# Shaping a minibinder for a single-stranded DNA-binding protein

An exposed phenylalanine marks this site on the target, the single-stranded DNA-binding protein of an Erysipelotrichia bacterium. Its ring sits on a sheet among both oily and charged side chains.

Target sequence: MISDIVVTGTLGKKINSYLRELIIENFNNLTAKKENFIIPIADWFKNENGKFHNLKEGTFVFIRGRIESEAEIGLYVVAETLEIYSYGHVSSM

Starting binder, 92 residues: MPEEVLNRLIDFIIDFLEELLARGRDLIITHPFPSDEERRFVERLREHFEVRVERRGREERYYLRRGGRELTLYVLIPNPGFANVLRALANQ

In silico complex, binder last:
């Protein structure tokens, strides 16, 4: 069973009290077009008032973590470690 | 992708691969590097592992070996069926 994943993208809207959209932009080499996909993502603590859940929309992140599943949500990623990229700096959370 | 961001992403992935190799686990990444960035990624991987790359249409597999251990790095291209591919790999 493979559940370990690295995803990169920009944080989008809040989905609920612990999930956010992660927007993944991909250049599709077959169609020569940019494509956007959304993956639900939470941090490890799932804290509505935590730093991750309250990062600005558009924050660019590298995330390593695990794929999890819930019946009503489906698949989502739990971030165990992330790095925030901002102008010449990368910050770990 | 700016070169400095690419280098940080490669380091981020390699650090995780080191942990996963020790634990006997595979990795999924969702950043399909274009050819020039892929070459750099493979060169960086080869500093740490024996690397073989297999291209399978919309996914790539990197077979990484070191010290009698092996892991598979799955590179997934996001597409409309992406959730189904993730589910299939998570159930392997």
């Amino acid at each position: 069973m493979i559940s370990d994943i690295v995803v990169t993208g920009t944080l989008g809207k809040k989905i609920n009290s612990y999930l956010r959209e992660l927007i993944i932009e991909n250049f599709n080499n077959l169609t020569a077009k940019k494509e956007n996909f959304i993956i639900p993502i939470a941090d490890w603590f799932k804290n509505e008032n935590g730093k991750f859940h309250n990062l600005k929309e558009g924050t660019f992140v590298f995330i390593r973590g695990r794929i999890e599943s819930e019946a009503e949500i489906g698949l989502y990623v739990v971030a165990e470690t992330l790095e925030i990229y901002s102008y010449g700096h990368v910050s770990s959370m | 992708m700016p070169e400095e961001v690419l280098n940080r992403l490669i380091d981020f992935i390699i650090d995780f691969l080191e942990e996963l190799l020790a634990r006997g686990r595979d990795l999924i990444i969702t950043h399909p590097f274009p050819s020039d960035e892929e070459r750099r990624f493979v060169e960086r991987l080869r500093e740490h592992f024996e690397v073989r790359v297999e291209r399978r249409g919309r996914e790539e597999r990197y077979y990484l070996r070191r010290g009698g251990r092996e892991l598979t790095l799955y590179v997934l291209i996001p597409n409309p069926g992406f959730a189904n591919v993730l589910r299939a790999l998570a159930n392997q």

Every structure and binding effect described here is computed, not measured.

At the start, binder helix 1 lies across target F62 and V6, with salt bridges to target E83 and R64. Binder strand 1 pairs with the backbone of target D4 and V6, while helix 3 reaches target I39 and L75. Each candidate adds replacements to the running best, initially the starting binder. Residues belong to the binder unless marked as the target's.

## Helices 1 and 3

Problem: Is V5S+L9V+P32H+N79Y predicted to bind better than, worse than, or the same as the running best?

Solution: Far worse. S5 loses valine's contact with target F62, although V9 still reaches the ring. H32 gains a hydrogen bond to target N26, and position 79 stays peripheral. Thinner hydrophobic cover on the ring may outweigh the new bond.

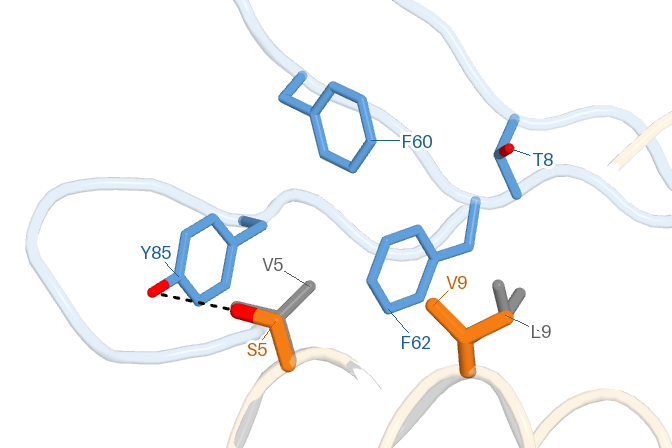
V5S+L9V beside target F62 and Y85, with old side chains gray, new ones orange and target residues blue. Throughout, dashed lines are the polar contacts of just the one model drawn; some don't hold up in repeat predictions, and the text doesn't count them.

Problem: Does F12V+P32R+A83V+A90M strengthen or weaken the modelled complex?

Solution: It weakens it. F12 spans target V6, F62, I63, R64 and E83, whereas valine only grazes the last. M90 gains packing against target I67 and L75, while R32 and V83 add little. Losing the broad aromatic ring is the likeliest cost.

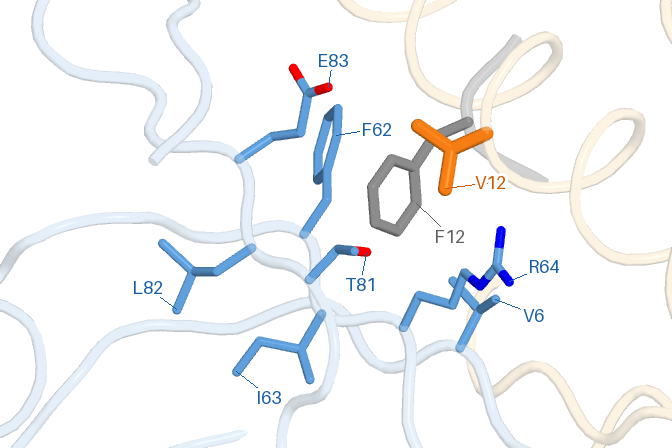
F12V among target V6, F62, R64 and E83.

Problem: What consequence does V5K+I13M+R87Y+A90W have for binding?

Solution: Predicted binding becomes much weaker. M13 meets target V6, Y87 retains target L75, and W90 gains broad contact around target I67. However, K5 trades target F62 for F60, bringing charge to an aromatic patch, which may offset the added packing.

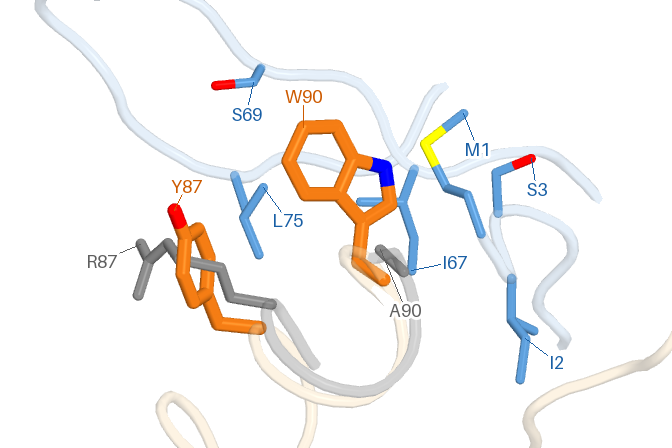
R87Y+A90W near target M1, I67 and L75.

Problem: How does V5W+D26W+P32T+P80D stack up against the running best?

Solution: Far behind it in predicted binding. W5 adds target F60, W26 keeps target I2, and T32 remains marginal. D80 loses proline's packing against target F37, plausibly because a carboxylate suits an aromatic face poorly, though no single replacement is isolated.

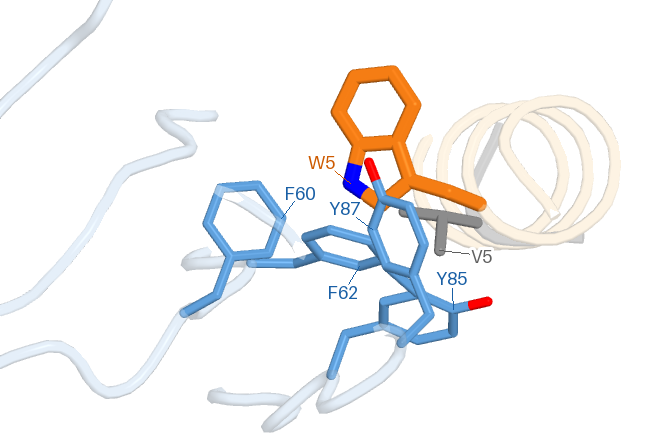
V5W beside target F60, F62 and Y85.

Problem: Does binding get worse or better with E4Q+R8E+L9M+I13M?

Solution: Much worse, by prediction. R8E removes the salt bridge to target E83, turning its partner into another acid. Both methionines touch target F62, but V5 and F12 lose contacts, suggesting that the longer chains disturb the helix's seating.

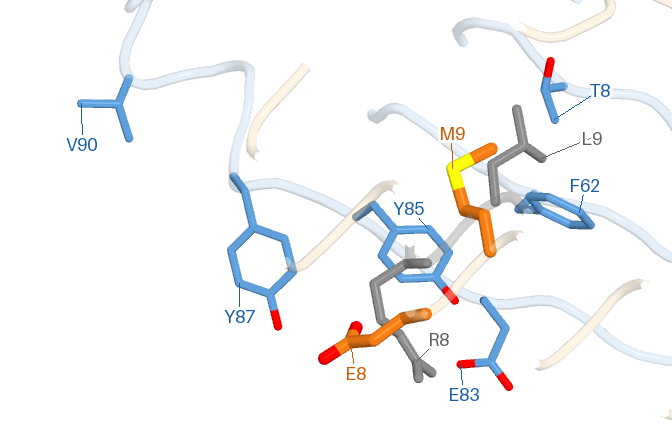
R8E+L9M near target F62, E83 and Y85.

## Strand 1 and the neighbouring helix

Problem: Is I29L+P34R better, worse, or the same for predicted binding?

Solution: Better, and both replacements carry forward into the running best. L29 rests against target V6 as isoleucine does, and R34 makes no lasting contact. Nearby, H31 and the backbone of T30 gain hydrogen bonds to target T8, while M1 reaches target F60. Leucine may let the strands pair further, but its effect cannot be separated from that of R34.

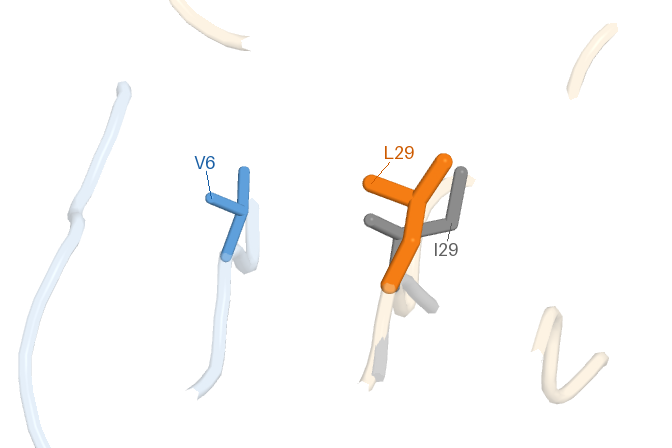
I29L beside target V6.

Problem: Does E4D+I13M+L20R+D26W strengthen or weaken the predicted complex?

Solution: It weakens it greatly. Beforehand, L20 touches target D4 and D26 touches target I2. The candidate cannot be placed reliably, so there are no new contacts to explain the loss.

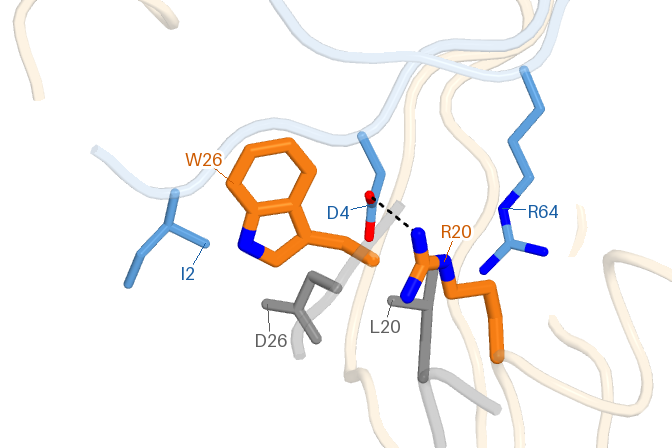
L20R+D26W with target I2, D4 and R64.

Problem: What does L20W+L89E do to binding?

Solution: Computed binding becomes weaker. W20 adds a hydrogen bond to target D4 and packing against target R64, while position 89 stays marginal. However, F16 loses target D4 and R23 approaches target R64. Crowding and repulsion between the arginines are possible costs.

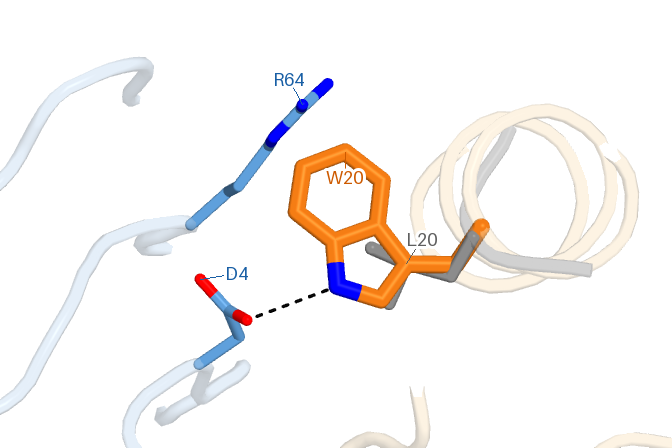
L20W beside target D4 and R64.

Problem: Where does F12W+L27N+I28M+P78Y stand against the running best?

Solution: Far behind it in the prediction, with no dependable bound arrangement. All four original residues contact the target, including L27 and I28 along target D4, I5 and V6. Helix, strand and loop change together, leaving the cause unresolved.

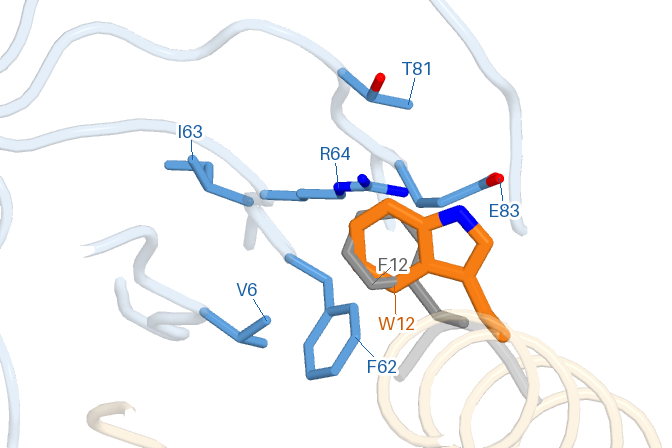
F12W with target V6, F62, R64 and E83.

Problem: Is binding expected to get worse or better with E19Y+L27I+Y74E+L89I?

Solution: Much worse, most likely. Y19 forfeits the salt bridge to target R64, I27 keeps target D4 but loses its neighbours I5 and V6, and E74 leaves target I2. Isoleucine branches closer to the backbone than leucine, so even this mild replacement may contribute.

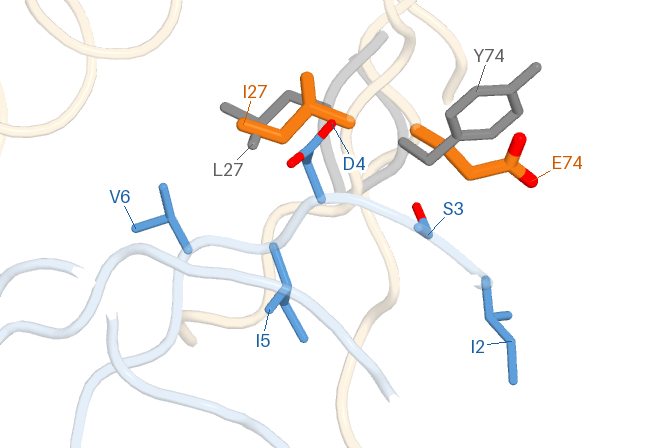
L27I+Y74E near target I2, D4, I5 and V6.

## The strand pairing around position 30

Problem: What happens to binding when the binder carries E4Y+T30I+E59I+R87A?

Solution: Predicted binding improves, and all four replacements join the running best. I30 preserves the backbone hydrogen bonds and extends its packing from target V7 to target I5. Exchanging a hydroxyl for hydrocarbon plausibly suits these oily neighbours. Y4, I59 and A87 have little or no contact, but P78 and A90 gain backbone hydrogen bonds, so the credit remains uncertain.

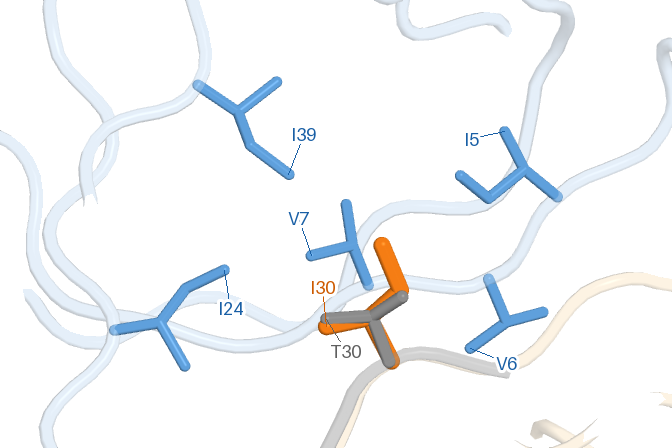
T30I among target I5, V7, I24 and I39.

Problem: Is M1Y+Y4F+L29A+I30E predicted to bind better than, worse than, or the same as the running best?

Solution: Far worse. Y1 retains target F60, but A29 scarcely reaches target V6. E30 keeps its backbone bonds while exchanging target I5 and V7 for target I24. Strand pairing alone seems insufficient without well-fitted hydrophobic side chains.

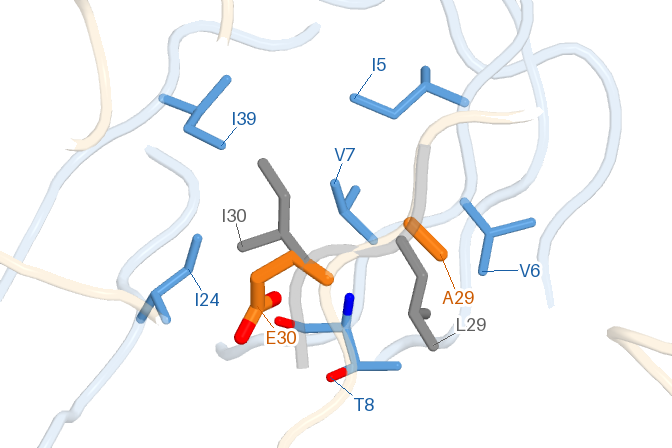
L29A+I30E near target I5, V6, V7 and I24.

Problem: Does Y4E+E19R+I30S+E38L strengthen or weaken the modelled complex?

Solution: It weakens it sharply. S30 loses packing against target I5 and the backbone bond to target T8. R19 turns the salt bridge with target R64 into a meeting of positive charges. Either could matter, while positions 4 and 38 hardly engage the target.

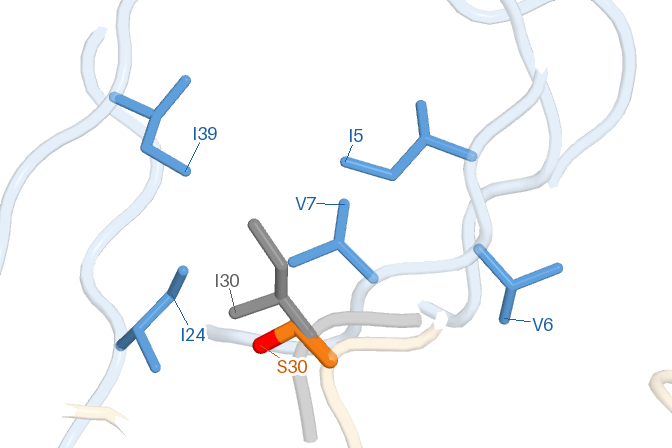
I30S beside target I5, V6 and V7.

## The sheet face around target F62 and V6

Problem: What consequence does P2K+R8S+L9P+F12Y have for binding?

Solution: Predicted binding becomes much weaker, and the binder shifts. K2 loses target Y87, and S8 loses target E83 and Y85. Y12 hydrogen-bonds to target T81 but covers less of the sheet. P9 still touches target F62, yet proline lacks a backbone NH and may distort the helix.

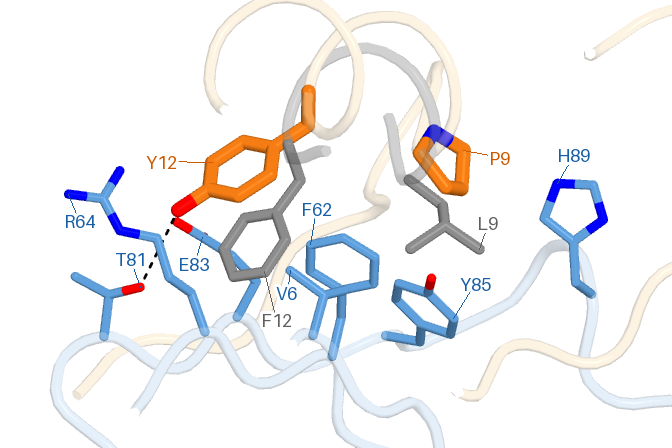
L9P+F12Y near target F62, R64, T81 and Y85.

Problem: How does F12S+F82V stack up against the running best?

Solution: Behind it in computed binding. S12 keeps target F62 and hydrogen-bonds to target E83, but the ring's wider packing and the R8 salt bridge disappear. V82 holds target F37 and loses target I39. Both smaller side chains probably leave hydrophobic surface uncovered.

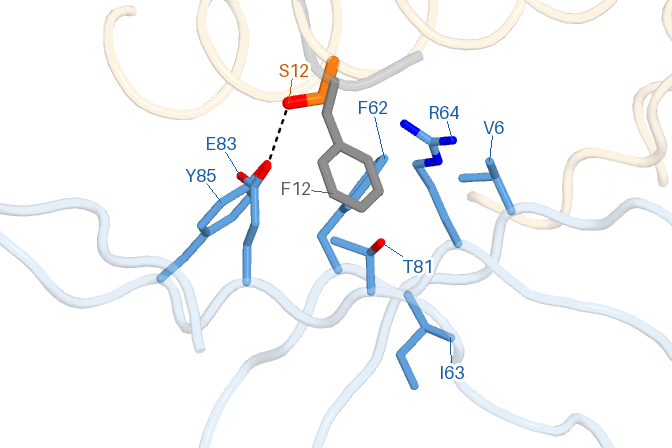
F12S among target V6, F62, R64 and E83.

Problem: Does predicted binding get worse or better with L9G+N91A?

Solution: Worse, most likely. L9 lies against target T8 and F62, whereas glycine only brushes the ring and also tends to loosen helices. Position 91 remains marginal, making L9G the likelier cause.

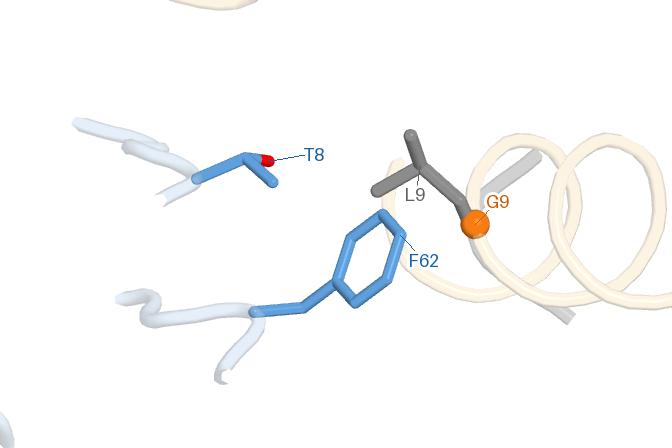
L9G beside target T8 and F62.

Problem: What happens to binding when the binder carries L27K+I28M+N79F+A90E?

Solution: Binding is predicted to deteriorate severely, and no trustworthy placement emerges. In the running best, L27 and I28 cover target I2, I5 and V6, and A90 bonds to the backbone of target I2. New charges may suit this oily stretch poorly, though no contacts confirm it.

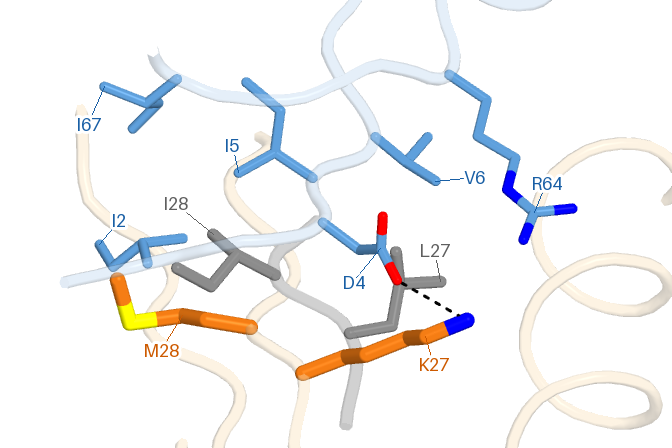
L27K+I28M with target I2, D4, I5 and V6.

## The whole interface

The best design overall carries E4Y+I29L+T30I+P34R+E59I+R87A. It is predicted to bind far better than the start, with a confidently modelled interface.

Final sequence: MPEYVLNRLIDFIIDFLEELLARGRDLILIHPFRSDEERRFVERLREHFEVRVERRGRIERYYLRRGGRELTLYVLIPNPGFANVLAALANQ

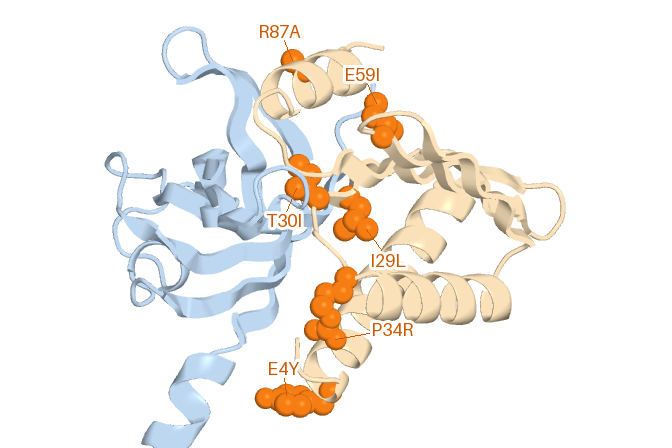
The final complex, with the target pale blue, the binder pale orange and side chains that differ from the start as orange spheres.

The predictions favor a binder strand paired with target D4, V6 and T8 and lined with aliphatic side chains: L27, I28, L29 and I30. On helix 1 they favor hydrophobic V5 and L9 against target F62, with phenylalanine at position 12 spanning the sheet. Complementary charges flank that patch, R8 facing target E83 and E19 facing target R64. Nonpolar P80 and F82 cover target F37.

Because replacements come in groups, lessons about single positions are inferences. The predictions disfavor shrinking the hydrophobic anchors, making positions 27 or 30 polar, reversing either flanking charge, and putting glycine or proline at position 9. Bulk is no substitute for fit: every candidate that introduces tryptophan falls behind in predicted binding, even when it gains contacts.